# Fitting a nanobody to a bacterial protein repair enzyme

A leucine on a helix, flanked by polar and charged neighbours, marked the site for this nanobody on bacterial protein-L-isoaspartate O-methyltransferase 1. Every structure and binding outcome here was computed, and none was measured in an assay.

The target, possibly a single domain of the enzyme: MTLSEADARNLALRALDRLGGPQAVYRSPRHPFSPTGMRVFTLDDVEIRIRYGEISSPAVIELAGYVFEIREDELILLFRPPSP

The starting nanobody: QVQLQESGGGTVQPGGSLKLSCSAAPETFSRGYSMGWFRQAPGQEREFVAGISRKFGVTYYADSVKGRFTISRDNAMNAVYLQMNSVKAEDTAVYYCAASRRYSLYGDESGIEYWGQGTQVTVSS

Here is the predicted structure of the unmutated complex.
Amino acid sequence: MTLSEADARNLALRALDRLGGPQAVYRSPRHPFSPTGMRVFTLDDVEIRIRYGEISSPAVIELAGYVFEIREDELILLFRPPSP
Amino acid sequence: QVQLQESGGGTVQPGGSLKLSCSAAPETFSRGYSMGWFRQAPGQEREFVAGISRKFGVTYYADSVKGRFTISRDNAMNAVYLQMNSVKAEDTAVYYCAASRRYSLYGDESGIEYWGQGTQVTVSS
């Protein structure tokens, strides 16, 4: 079943809460995360993929066919799954 | 300390409408917190109804109320509202306003920092 945009946005918020908030998905120059700069986990049987952000490169979250850019106070929709 | 006060509860006929309000003090806090509504019917666990996220302003709903209820926030009035339309008997409950520093209130009330006192909504013929 395809998630609505509203449900996808809420799932993204829940993923961010698990990770410590939007700032937690930005890499610090002093504390690099994994070599790939990616994190993958599951919430409610949905795969969540996060590409960590840097000073000049916003973080991105992918889930259920949606792609959002994560900024300090915006989730910017970049892609949505095709309409059924 | 943050204080939440609900109002607008009462009796409404099935199919009717009711609007709940939640005032927050101090006024400067509302944008820094996700806010939302939970409800508890007699003999049941308290359940999530609707939320609006801090900063992002994303709204989200429990499946049982989607398409019938609308949450909104008025920063000038430092208030959050729940517009209840097409109400059903199963909506009868005490409705609680909630606030948290988390971005989503959905499905998990543990760790919710602030609760209002509750306002009764009764749906009866």

Numbering runs sequentially along each chain, without an antibody scheme. A script chose the replacements, always in the binder, and applied them to the current lead, initially the starting nanobody.

## Design 1

With F56->H/V58->I/Y106->L, the binder may well bind the target far less avidly, according to the model. In CDR2, F56 had nestled among the target's L13, L16, P22, D73, E74 and L75, while V58 met R9 and L13. In CDR3, Y106 had rested on the target's R14. No reliable pose emerged. Polar histidine plausibly suited the leucines poorly, though any of the replacements could have contributed.

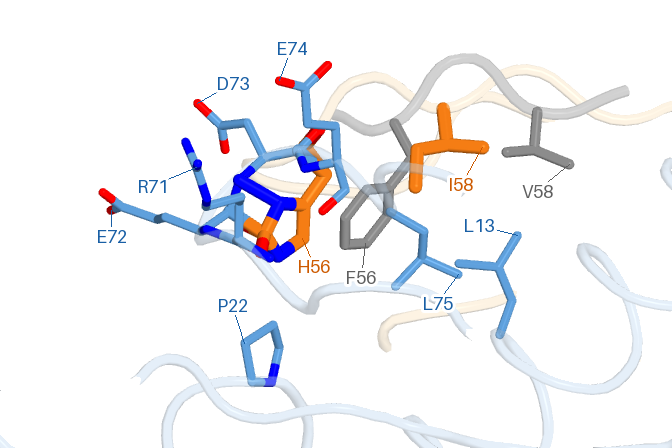
F56->H/V58->I near the target's L13, P22 and L75, with old side chains gray, new ones orange and target residues blue. Throughout, dashed lines are the polar contacts of just the one model drawn; the discussion ignores those that don't recur across predictions.

## Design 2

The model suggested that R102->L/Y103->F/Y106->H left affinity much lower than before. In CDR3, R102 had only grazed the target's D17, whereas Y103 lay against L13, D17 and P22, its backbone hydrogen-bonded to D17. Phenylalanine kept the ring, but both tyrosine hydroxyls and a positive charge went together, and the binder could not be placed confidently.

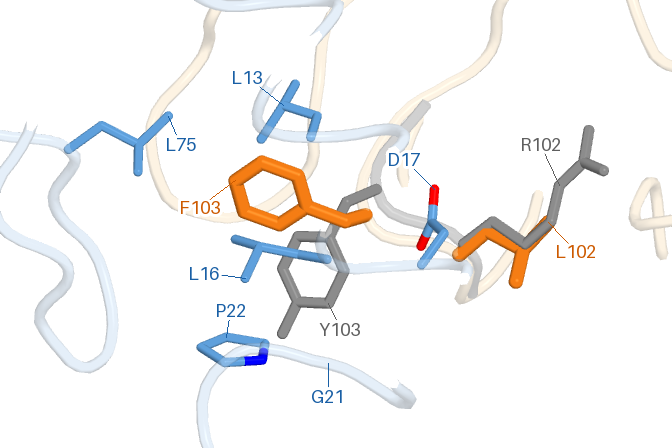
Y103->F/R102->L overlaid on the earlier pose, near the target's L13, D17 and P22.

## Design 3

Predicted binding after V58->L/Y103->R/Y106->N was far worse than that of the current lead. The CDR3 rings that had covered the target's P22 and R14 gave way to polar side chains, and no convincing complex formed. Lost aromatic packing was a plausible cause, as was extra bulk at binder position 58.

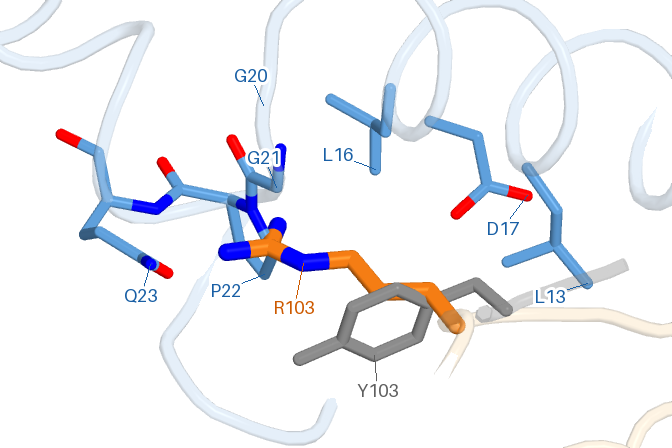
Y103->R overlaid on the earlier pose, near the target's L13, D17 and P22.

## Design 4

The change V58->I/Y103->R/Y106->E made the predicted hold much looser. On paper, arginine could have paired with the target's D17 and glutamate with its R14. No dependable pose resulted, hinting that complementary charges were poor substitutes for the tyrosines' broad surfaces.

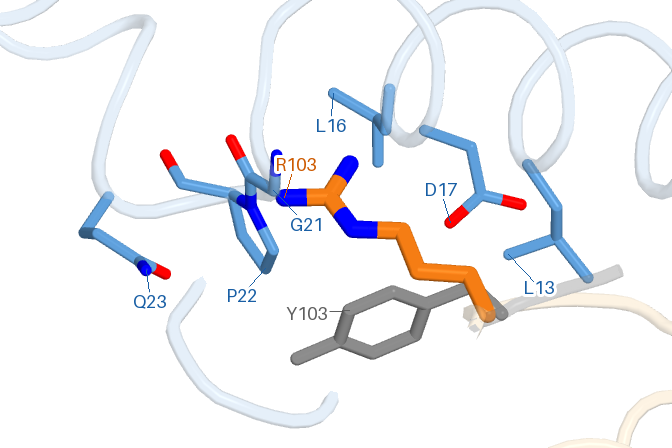
Y103->R overlaid on the earlier pose, beside the target's D17, G21 and P22.

## Design 5

With F29->Y/S104->A/G107->L, the binder was expected to bind far less avidly. F29 in CDR1 and G107 in CDR3 had made no lasting contact. S104, also in CDR3, had sat against the target's L13 and R14, hydrogen-bonding to N10 and, through its backbone, to D17. Alanine lacked the hydroxyl and leucine may have constrained the loop, but the uncertain pose left the cause open.

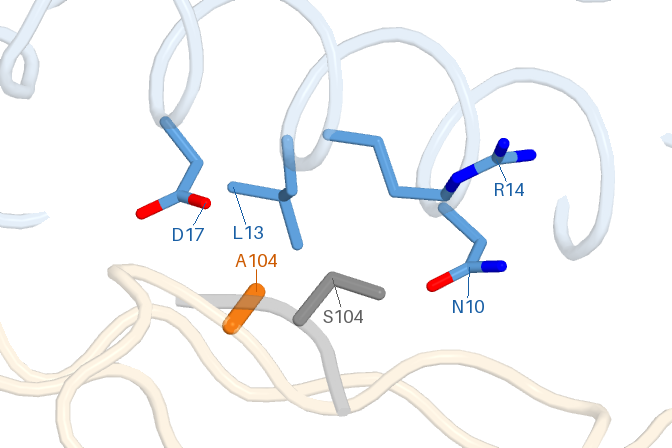
S104->A near the target's N10, L13, R14 and D17.

## Design 6

The model suggested that S104->R alone left affinity much lower, with no credible binding pose. Serine had fitted close against the target's helix. A long arginine probably lacked room there, and its charge may have been unwelcome beside the target's R14.

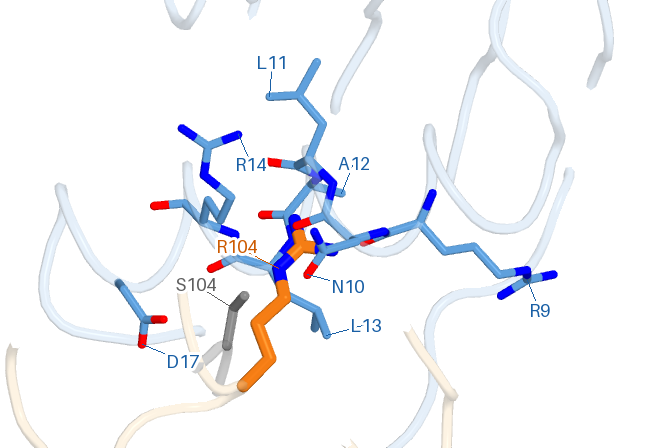
S104->R overlaid on the earlier pose, near the target's N10, L13 and R14.

## Design 7

Computed binding after Y60->H/R102->Y/Y103->F was far worse than the current lead's. Y60 in CDR2 had leaned on the target's N10, so this combination disturbed both CDR2 and the stretch of CDR3 facing D17. The model found no trustworthy arrangement, and no single replacement could be blamed.

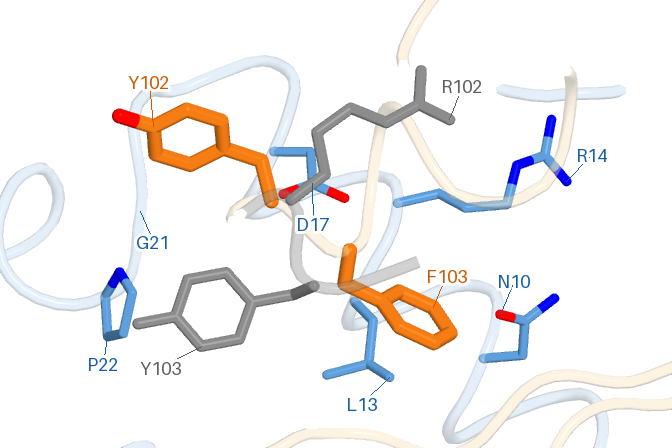
Y103->F/R102->Y overlaid on the earlier pose, near the target's L13, D17 and P22.

## Design 8

The change L105->I made the predicted hold tighter, and this design became the current lead. Neither side chain at this CDR3 position touched the target consistently, and the binder's F56 lost its contact with the target's L16. The contacts did not explain the gain. Isoleucine branches close to the backbone and may have steadied the loop.

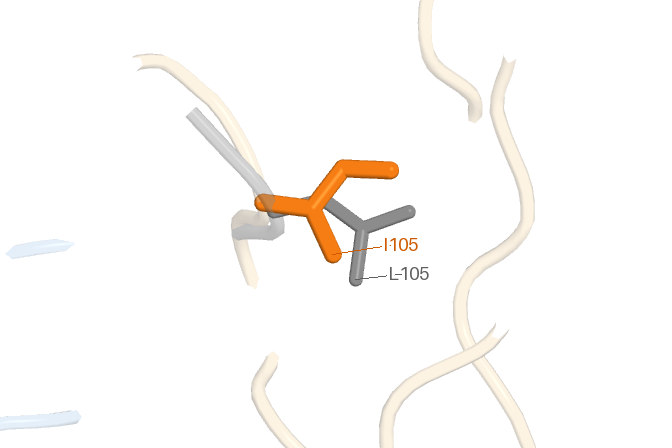
L105->I, with no target residue close enough to be drawn.

## Design 9

With S104->A/S110->D/I112->Y, modelled binding was far less avid, and the pose was unresolved. S110 and I112 in CDR3 had no regular target partners. Losing the hydrogen bond from the binder's S104 to the target's N10 may have mattered, as may the loop's added negative charge.

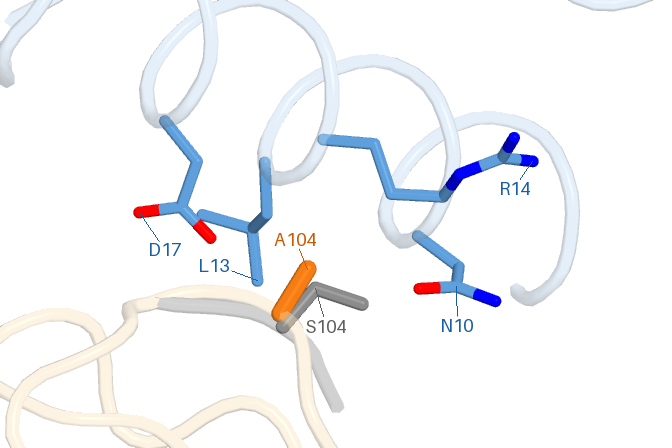
S104->A beside the target's N10, L13, R14 and D17.

## Design 10

The model suggested that S104->A by itself left affinity much lower than before. Deleting just the hydroxyl was enough to lose a well-defined pose. In this lead, the serine's hydrogen bond to the target's N10 apparently helped seat CDR3.

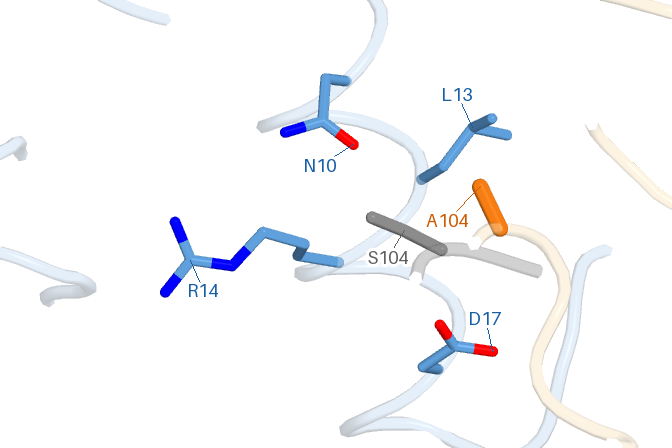
S104->A overlaid on the earlier pose, near the target's N10, R14 and D17.

## Design 11

Predicted binding after Y103->H was far worse than the current lead's, with no reliable placement. Histidine could in principle have kept the backbone hydrogen bond to the target's D17. Its smaller, more polar ring probably covered the target's L13 and P22 less well.

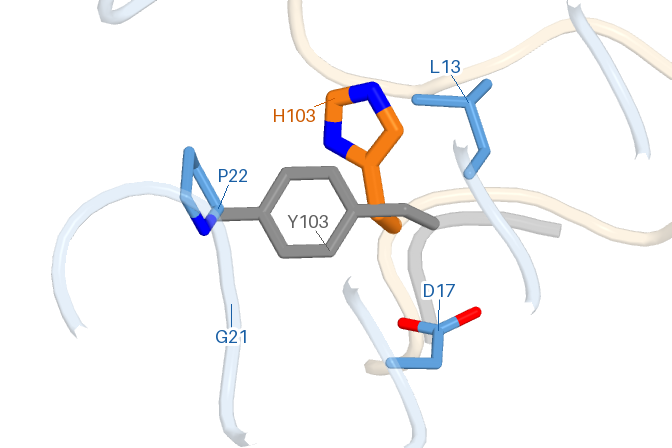
Y103->H overlaid on the earlier pose, near the target's L13, D17 and P22.

## Design 12

The change F29->Y/R101->N/S104->A made the computed hold much looser, again without a settled pose. Neither F29 nor CDR3's R101 had engaged the target steadily. Replacing them did not make up for the alanine, which removed the hydroxyl available to the target's N10.

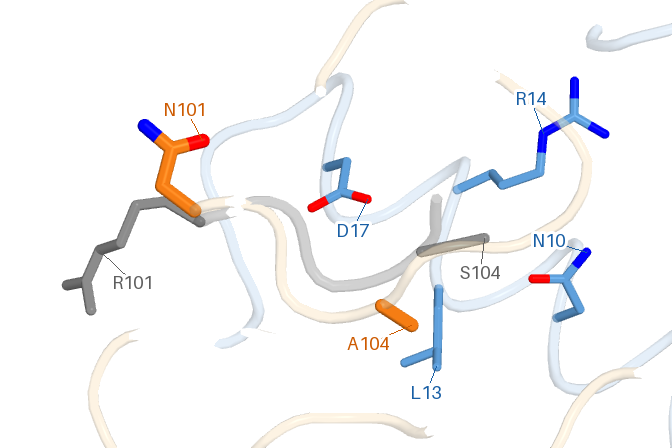
S104->A/R101->N overlaid on the earlier pose, near the target's N10, R14 and D17.

## Design 13

With S104->A/I112->Y/E113->A, the binder was predicted to bind more avidly, and all these replacements entered the current lead. A104 lost the hydrogen bond to the target's N10 but kept the packing on L13 and R14 and the backbone bond to D17. CDR3 positions 112 and 113 stayed out of steady contact.

Elsewhere, the binder's R31 gained a salt bridge to the target's D73, and its K55 packed against the target's E72 and hydrogen-bonded to that residue's backbone. The salt bridge from framework K66 to the target's D7 disappeared. Since alanine alone had fared badly, its companions presumably compensated, perhaps by reshaping CDR3.

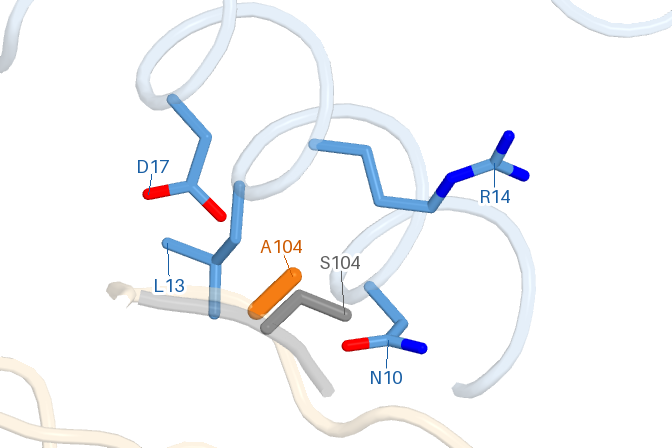
S104->A alongside the target's N10, L13, R14 and D17.

## Design 14

The model suggested that T28->I/T59->P/G107->T left affinity higher than before, so these were carried forward too. None of these positions, in CDR1, CDR2 and CDR3 respectively, held a steady contact before or after. The binder's K55 traded packing on the target's E72 and D73 for P22, and the binder's R31 lost its salt bridge. Adding proline and removing glycine may have stiffened the loops, but the contacts offered no clear explanation.

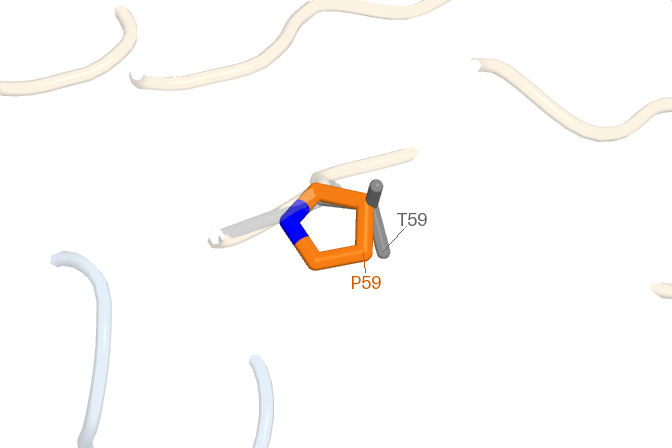
T59->P, with no target residue close enough to be drawn.

## Design 15

Predicted binding after Y60->F was on par with that of the current lead, which was retained. By now Y60 lay against the target's A6, D7 and N10 and hydrogen-bonded to D7. Phenylalanine kept the packing without that bond, suggesting that the ring mattered more than the hydroxyl.

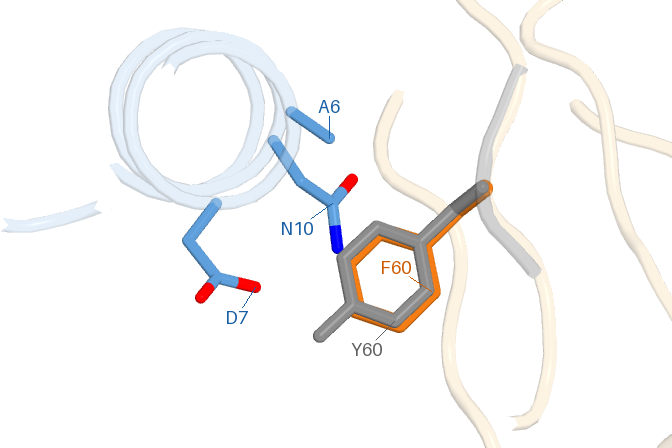
Y60->F near the target's A6, D7 and N10.

## Design 16

The change R101->K made the predicted hold neither tighter nor looser, and was not adopted. Both side chains were long and positively charged, and neither engaged the target consistently, so the interface had little to gain or lose.

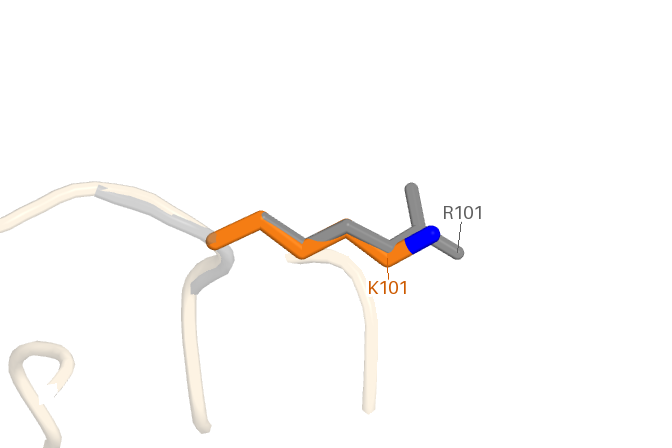
R101->K, with no target residue close enough to be drawn.

## Design 17

With Y103->S, the binder was expected to bind far less avidly. In this lead, Y103 covered the target's G21 and P22 and retained its backbone bond to D17. Serine offered a hydroxyl but no ring, and the pose became uncertain. As with histidine, too little nonpolar surface was the likely problem.

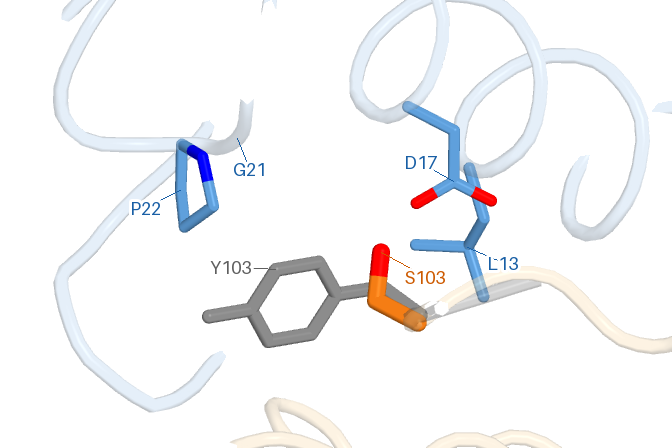
Y103->S overlaid on the earlier pose, near the target's D17, G21 and P22.

## Design 18

The model suggested that F56->K left affinity much lower, with no convincing complex. The target's acidic D73 and E74 might have seemed inviting for lysine, but F56 had also packed against L13, L16, P22 and L75. A flexible, charged chain probably could not fill that largely hydrophobic patch.

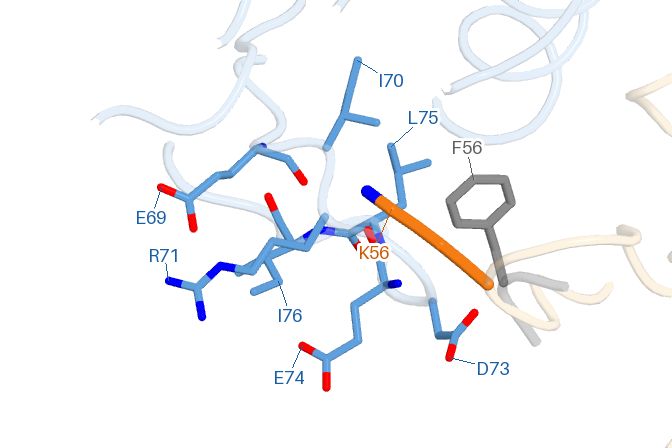
F56->K overlaid on the earlier pose, near the target's D73, E74 and L75.

## Design 19

Computed binding after S30->N/P59->A/A104->S was worse than that of the current lead, which stayed. Binder positions 30 and 59 remained without steady contacts. The restored serine kept alanine's contacts and added a hydrogen bond to the target's D17, without regaining N10. The binder's Y103 gained packing on D17, but its Y106 lost both its packing on the target's R14 and a hydrogen bond to D17. Serine may have competed with Y106, or losing proline may have relaxed CDR2.

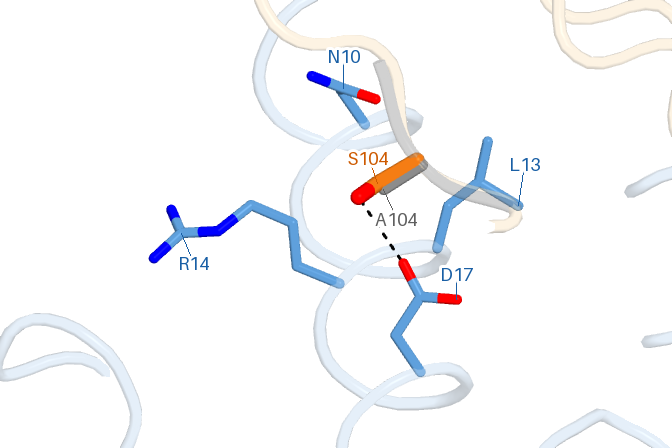
A104->S near the target's N10, L13, R14 and D17.

## What this target wants

The best was design 14, carrying T28->I/T59->P/S104->A/L105->I/G107->T/I112->Y/E113->A. It was predicted to bind far better than the start, with moderate confidence in the modelled interface.

Its sequence: QVQLQESGGGTVQPGGSLKLSCSAAPEIFSRGYSMGWFRQAPGQEREFVAGISRKFGVPYYADSVKGRFTISRDNAMNAVYLQMNSVKAEDTAVYYCAASRRYAIYTDESGYAYWGQGTQVTVSS

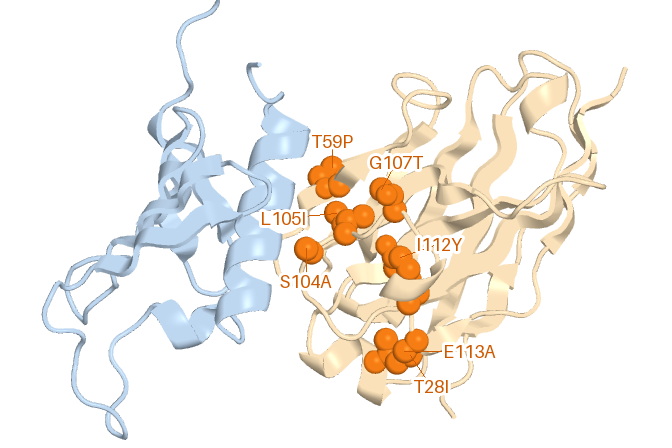
The final complex, with the target pale blue, the binder pale orange and side chains differing from the start as orange spheres.

In CDR2, the predictions favored keeping hydrophobic, aromatic F56 against the target's L13, L16, P22 and L75. Beside it, the binder's V58 met R9 and L13, and its K55 formed a salt bridge with D73. Binder position 60 accepted either tyrosine or phenylalanine over the target's A6, D7 and N10.

In CDR3, they favored Y103 over the target's G21 and P22, and a small residue at 104, with alanine succeeding only alongside other replacements. Both positions bound the target's D17 through their backbones. The binder's I105 finally packed on the target's N10 and made a backbone hydrogen bond to it. Y106 lay on the target's R14 and hydrogen-bonded to D17, though it was never replaced alone.

The predictions argued against lysine at binder position 56, smaller polar side chains at 103 and bulky arginine at 104. They favored preserving the aromatic contacts while varying the loop residues that support them.